The target is an oxidoreductase FAD/NAD(P)-binding domain-containing protein from Bilateria.

Target sequence: MSQYLMNIPRDQYIDVRGPSGNLHYKGLGVFDIKPDESSPAQKYTAKFVNMICGGSGITPMFQLLSYILSNDKDMTRLSLVFANNSEGDILLRDELDAYTTKFPNQLRVWYVVKEPPANWTYSSGYVTESVLSEHLYPPGNDTLVLLCGPAPMVEFACYPNLAKLNYARNRIFAY

Starting minibinder sequence: DQAVIDAVVAAIMAHLPVTGPDYDGALRAGRRVYRENKGSLSPATQAEIERKLVTLERLRDEYERAQ

Computed backbone of the complex, before any changes:
Amino acid sequence: MSQYLMNIPRDQYIDVRGPSGNLHYKGLGVFDIKPDESSPAQKYTAKFVNMICGGSGITPMFQLLSYILSNDKDMTRLSLVFANNSEGDILLRDELDAYTTKFPNQLRVWYVVKEPPANWTYSSGYVTESVLSEHLYPPGNDTLVLLCGPAPMVEFACYPNLAKLNYARNRIFAY
Amino acid sequence: DQAVIDAVVAAIMAHLPVTGPDYDGALRAGRRVYRENKGSLSPATQAEIERKLVTLERLRDEYERAQ
Repeated sequence: MSQYLMNIPRDQYIDVRGPSGNLHYKGLGVFDIKPDESSPAQKYTAKFVNMICGGSGITPMFQLLSYILSNDKDMTRLSLVFANNSEGDILLRDELDAYTTKFPNQLRVWYVVKEPPANWTYSSGYVTESVLSEHLYPPGNDTLVLLCGPAPMVEFACYPNLAKLNYARNRIFAY
Repeated sequence: DQAVIDAVVAAIMAHLPVTGPDYDGALRAGRRVYRENKGSLSPATQAEIERKLVTLERLRDEYERAQ
């Protein structure tokens, strides 16, 4: 039990700003998330964690997925949809691609860029319903969705498309 | 009605890259698609699109305050 906490990155914890403001990852698919400031954190358990982020919103997602993948006892499955303006803007791309090569059955990464280069094999434009439908783990009581990115992406793309795909609002958390 | 909502969102998002947003362009584009189709839309759809445009105005104002 304590061994899992000793593998936390240098910042000592993963801080996610959901509806309650704080999210702590406890390992093995277990999260503590405050529903509001006046309530204690509630436990959420997930086998599948979908992450949708844009630009510098990759930072908390990368910290979480690195922590999970560094623990060979943590079998949590991860999907990341990562939006940027162009291919050259994709922060941590070499690191992310290396992770997908090393953990092909545990991490999936899909890039979405506004202005794609020639021969682009990922998606172009914005985070659409079809992008999410193809690349996220399906909704369910063992699935969480984490969001971190520009407010227009979260408000006009993420929440509406997740709703169309029947992801439960109480299992979607935005930083 | 859903096709018009989708067209408004697409027009808005064309002006909102991950960095460097053009909120005035997004508002103009979204308002144009809405005006061109408003007469054929249910009141519920009109209200939904109007809420999206109000939200976009708020996000612009927040962005401008942060600059």

Every structure, and every gain, loss or lack of change in binding, is computed rather than measured.

## Candidate 1: L59F

In the starting design, the first parent, L59 on helix 3 rests against the target's A151, P152 and F156. For the L59F variant, the interface is predicted to bind far better. F59 keeps those partners and also reaches target E155, so the gain probably comes from fuller coverage of this largely nonpolar helical surface. L59F is carried forward.

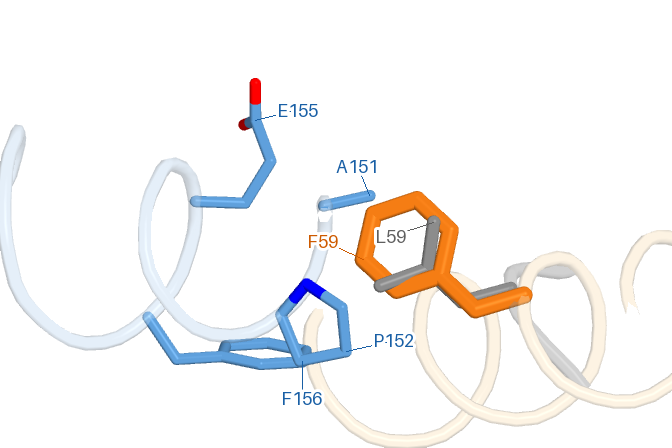
L59F beside target A151, P152, E155 and F156, with the old side chain in gray, the new one in orange and target residues in blue. Here and below, any dashes link polar atoms that lie close in one sampled model; a bond that most other predictions lack is treated as absent in the text.

## Candidate 2: T19S and G20D

In the binder's loop after helix 1, T19 makes backbone and side-chain hydrogen bonds with target N85, while G20 has no lasting contact. The edits render the binder far more potent in predicted binding. S19 preserves the bonds, D20 stays clear of the target, and binder P17 now settles against N85. The loop may adopt a better-fitting shape, though neither edit can be credited alone. Both join the parent.

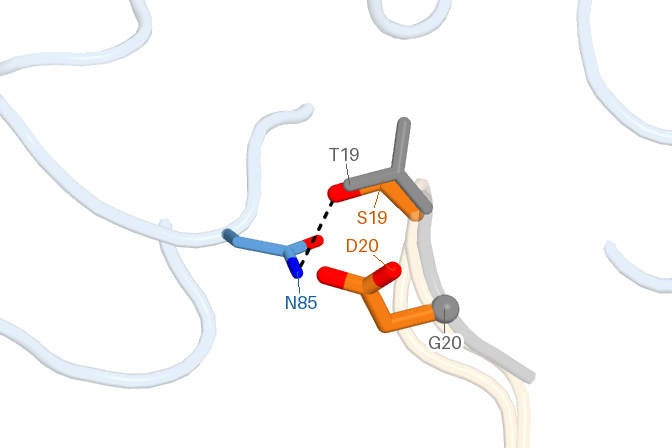
T19S and G20D, with target N85.

## Candidate 3: S19Q and F59Q

The parent's S19 hydrogen-bonds to target N85, and its F59 covers target A151, P152, E155 and F156. After both become glutamine, the binder is expected to bind much more loosely. No reliable bound structure emerges, and either edit could be responsible. The parent stays.

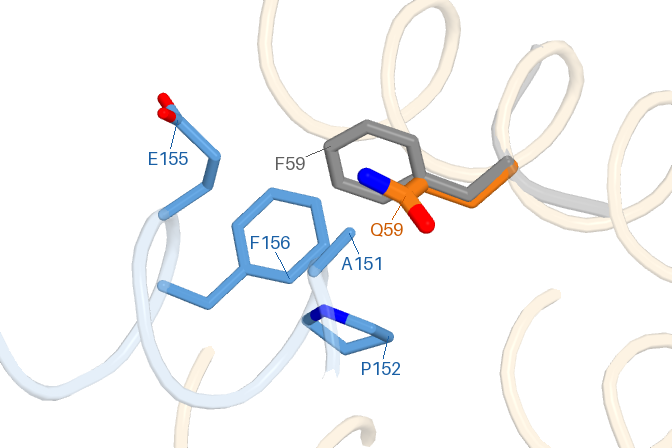
F59Q laid onto the parent's pose, with target A151, P152, E155 and F156.

## Candidate 4: F59Q

Here only binder F59 changes, at its seat on the target helix bearing P152 and F156. Under F59Q, predicted binding is far worse. The binder again cannot be placed with confidence, so this edit suffices without S19Q. A polar amide is probably a poor substitute on a surface that offers mostly hydrophobic contact. The edit is dropped.

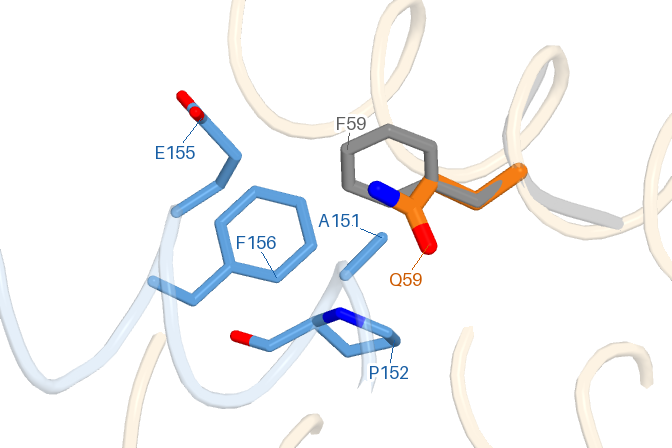
F59Q alone, overlaid on the parent's pose beside target A151, P152, E155 and F156.

## Candidate 5: V9R and P17R

V9 on binder helix 1 only grazes target Y126 and F156, while P17 in the loop lies against target N85 and K114. For this double variant, the modelled interface binds far worse. R9 meets target F156 and P160 and hydrogen-bonds to N161 and the F156 backbone, but sits near the positive K164. R17 still touches N85 and forms a salt bridge with target E115, while binder M13 loses target P152. Charge repulsion or the loss of proline's rigidity may outweigh the added bonds. Neither edit is kept.

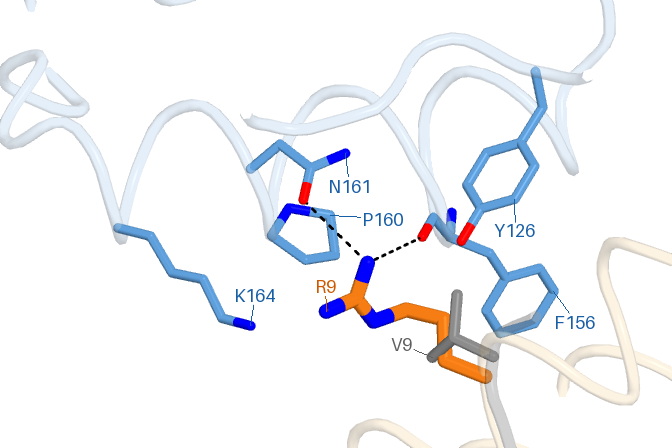
V9R, with target Y126, F156, P160, N161 and K164.

## Candidate 6: K52Y

K52 on binder helix 3 leans on target F156. K52Y leaves the binder's predicted potency about the same. Tyrosine touches the same residue, suggesting that lysine's hydrocarbon stem already supplies what a ring can offer here. The parent retains K52.

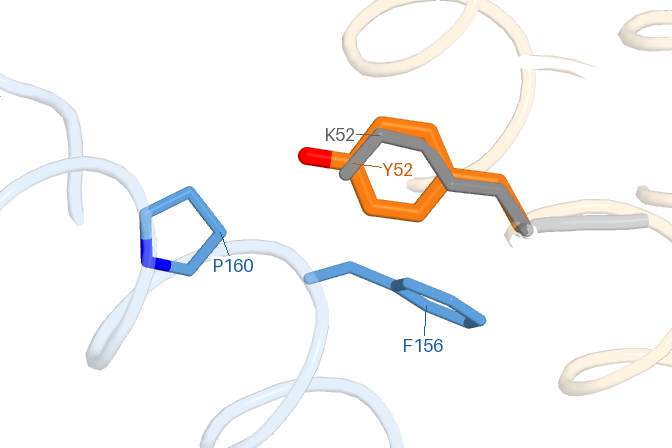
K52Y, with target F156 and P160.

## Candidate 7: M13V

M13 on binder helix 1 nestles among target Y126, P152 and F156. After M13V, the binder is predicted to bind much more loosely, and no dependable complex is found. Valine is shorter and branches next to the backbone, so it probably cannot span this site as flexible methionine does. M13 stays.

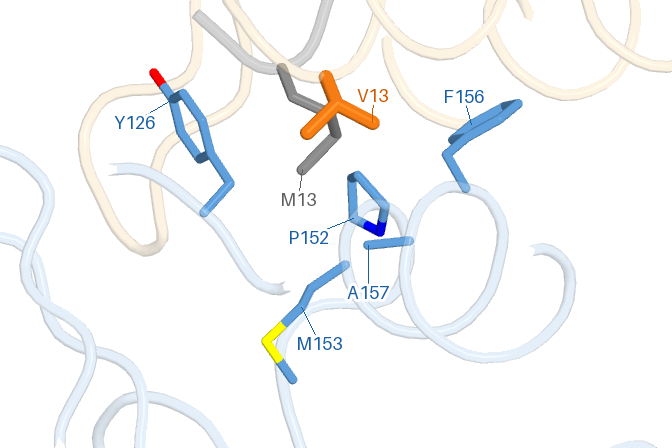
M13V, with target Y126, P152, M153, F156 and A157.

## Candidate 8: I5V

I5, early in binder helix 1, makes no persistent contact with the target. Under I5V, computed binding is far worse. V5 makes none either, so the contacts do not explain the loss; an effect on the binder's own packing is one possibility. The edit is discarded.

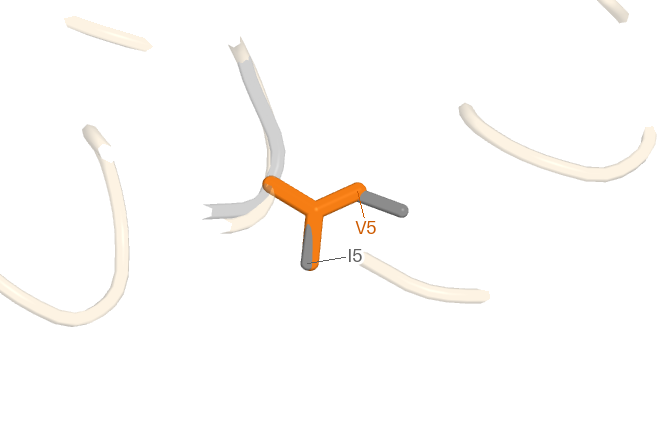
I5V, with the parent laid onto the new pose and no target residue near enough to draw.

## Candidate 9: V18D

V18 in the binder's loop fits against target G54, A83, N84 and P150 and makes a backbone hydrogen bond to N85. For the V18D variant, the interface is expected to bind far worse. D18 keeps P150 and bonds to the backbone of target G55, but gives up the other contacts, and binder S19 loses its backbone bond to N85. Binder V9 gains closer contact with target Y126 and F156. The likely cost is a charge placed in a snug site suited to a nonpolar group. V18 is retained.

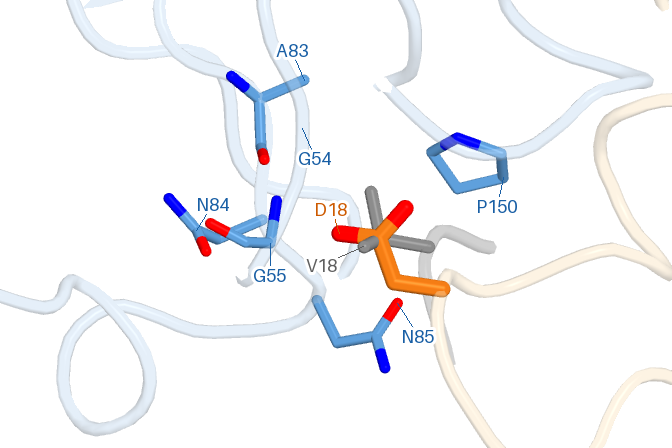
V18D, with target G54, G55, A83, N84, N85 and P150.

## Candidate 10: F59I

The parent's F59 lies across target A151, P152, E155 and F156. F59I renders the binder neither clearly more nor less potent in the prediction. I59 reaches the same residues, although binder M13 slips off F156. An aromatic ring thus seems unnecessary: isoleucine and phenylalanine are both hydrophobic, and both reach E155, which the original leucine does not. The parent keeps F59.

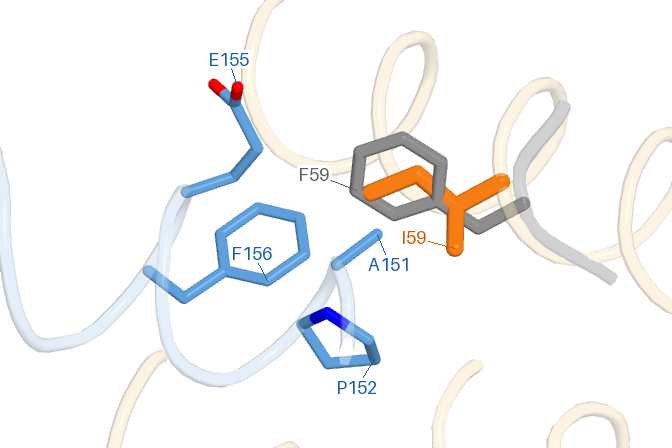
F59I, with target A151, P152, E155 and F156.

## Candidate 11: L56W

L56 on binder helix 3 presses against target F156. After L56W, the binder is expected to bind much more loosely. Its position on the target becomes uncertain, so new contacts cannot be assigned. The bulky indole may not fit among the binder side chains already gathered around F156. L56 remains.

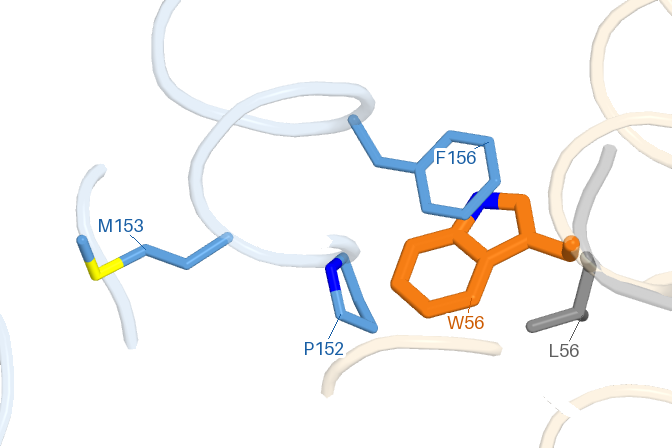
L56W laid onto the parent's pose, with target P152, M153 and F156.

## Candidate 12: S19P

Binder S19 holds target N85 through backbone and side-chain hydrogen bonds. Under S19P, modelled binding is far worse. P19 loses these bonds and touches target D89 instead. Binder V18 leaves target A83 and N84 and picks up G55, binder M13 trades target F156 for M153, and binder V9 gains F156. Proline has neither a backbone NH nor a hydroxyl, which probably unseats the loop and shifts the wider interface. The edit is not kept.

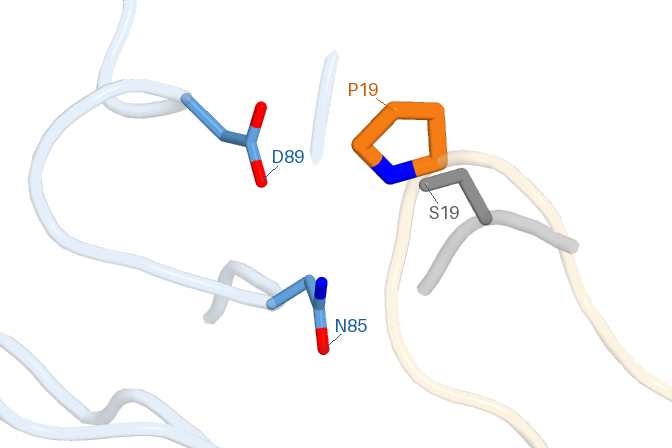
S19P, with target N85 and D89.

## Candidate 13: A14F and S19N

A14, near the end of binder helix 1, makes a backbone hydrogen bond to target K114, and binder S19 bonds to target N85. For this double variant, the interface is predicted to bind far worse, with no trustworthy bound arrangement. Added bulk at either position might disturb these close backbone contacts, but the effects cannot be separated. The parent is unchanged.

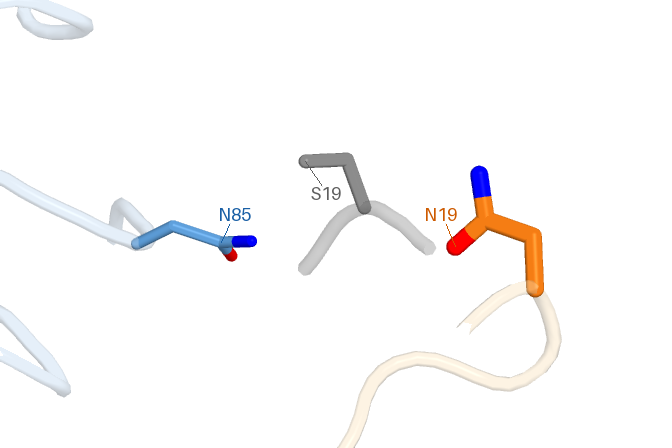
S19N laid onto the parent's pose, with target N85.

## Candidate 14: M13L and A14W

Binder M13 contacts target Y126, P152 and F156, and its neighbour A14 bonds to target K114. The edits render the binder far less potent in computed binding. L13 keeps Y126 and F156 and gains target A157, but misses P152. W14 preserves the backbone bond and also lies against K114. Losing P152 may matter, as may the bulk of tryptophan, and neither edit is tested alone. Both are dropped.

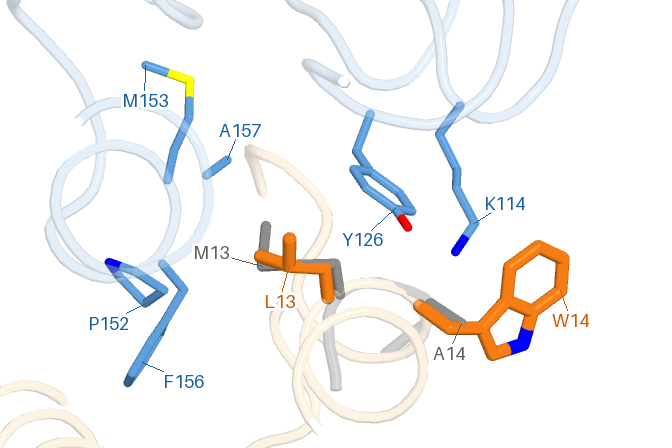
M13L and A14W, with target K114, Y126, P152, M153, F156 and A157.

## Candidate 15: M13I

The parent's M13 bridges target Y126 and the helix carrying P152 and F156. After M13I, the binder is predicted to bind much more loosely, and it finds no well-defined placement. Isoleucine is close to methionine in size but branches like valine, which suggests that shape and reach matter here beyond hydrophobicity. Methionine is retained.

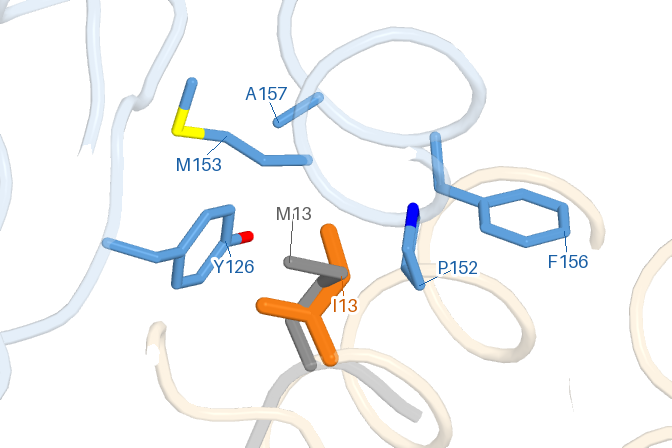
M13I, with target Y126, P152, M153, F156 and A157.

## Candidate 16: H15Q and F59W

H15 on binder helix 1 has no stable target partner, whereas binder F59 covers target A151, P152, E155 and F156. Under H15Q with F59W, predicted binding is far worse. The complex is too uncertain to show new contacts. Tryptophan may exceed the room at position 59, although an indirect effect of H15Q cannot be excluded. Neither edit is adopted.

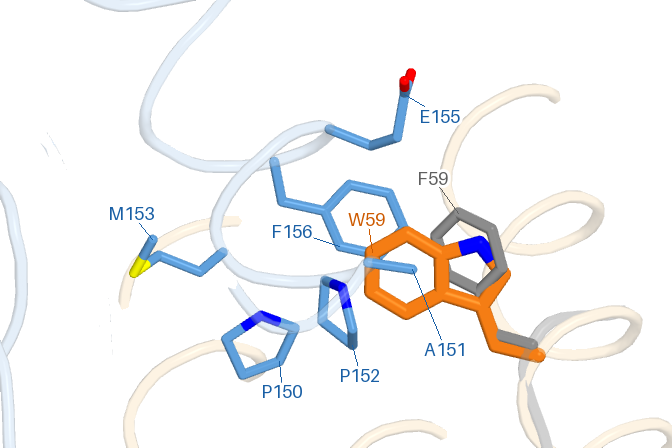
F59W laid onto the parent's pose, with target P150, A151, P152, M153, E155 and F156.

## Candidate 17: I12M

I12 on binder helix 1 just brushes target F156. For the I12M variant, the modelled interface binds better. M12 now sits against F156, while binder M13 releases that ring and keeps target Y126 and P152. The longer, unbranched side chain probably closes a gap that isoleucine leaves open. I12M is carried forward.

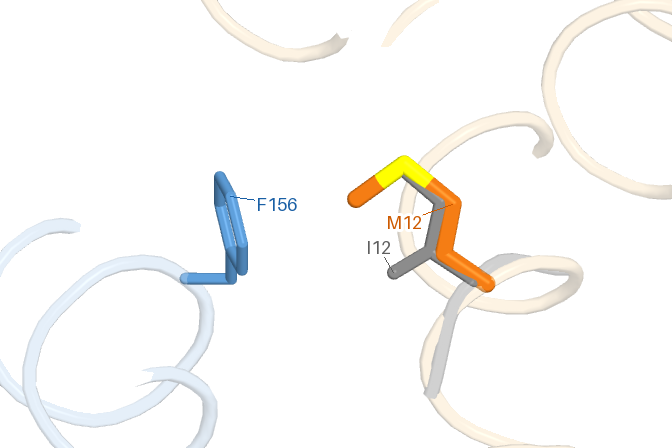
I12M, with target F156.

## Candidate 18: V9K

In the new parent, V9 lies at the edge of contact with target Y126 and F156. V9K renders the binder far less potent in predicted binding. K9 comes close to target K164 without gaining a favorable contact. Arginine at this position also approaches K164, so repulsion between positive charges is a plausible reason in both cases. V9 stays.

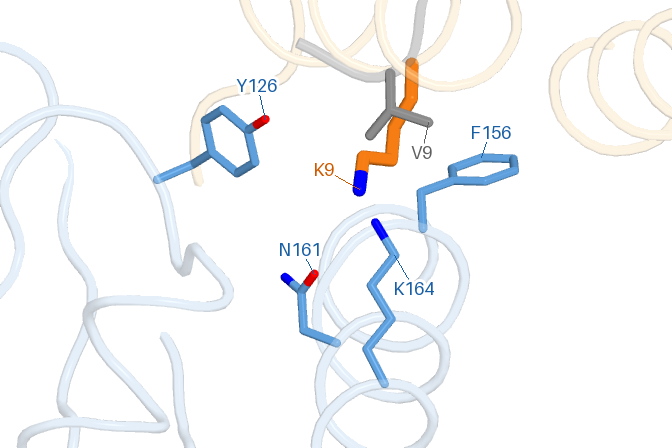
V9K, with target Y126, F156, N161 and K164.

## What the target wants from a binder

The best design is candidate 17, which carries I12M, T19S, G20D and L59F. It is predicted to bind far better than the starting design, and its interface is modelled with confidence.

Final sequence: DQAVIDAVVAAMMAHLPVSDPDYDGALRAGRRVYRENKGSLSPATQAEIERKLVTLERFRDEYERAQ

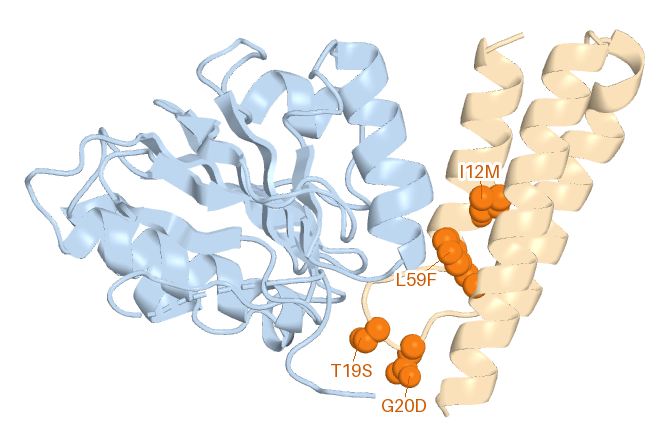
The whole final complex, with the target in pale blue, the binder in pale orange and the side chains that differ from the start as orange spheres.

The predictions favor well-fitted nonpolar contact around the target's P152 and F156. Binder M12, K52, T55, L56 and F59 surround F156, while M13, L16, Y23 and F59 meet P152. Flexible methionine is preferred at positions 12 and 13. Position 59 does about equally well with phenylalanine or isoleucine, position 52 accepts lysine or tyrosine, and position 56 favors leucine over tryptophan.

They also favor a binder loop seated against target N85, with P17 alongside it, a small hydrophobic valine at 18 and a hydrogen-bonding serine at 19, whose benefit is seen only together with D20. The backbone bond from binder A14 to target K114 and the salt bridge from binder D6 to target K164 persist in the final model, though D6 is never varied.

On the binder, the predictions disfavor positive charge at 9, valine or isoleucine at 13, aspartate at 18, proline at 19 and glutamine at 59. Large aromatics at 14 and tryptophan at 59 are suspect, but appear only in paired edits. Even trimming I5, away from the interface, carries a large predicted cost, so a residue without target contacts is not necessarily free to change.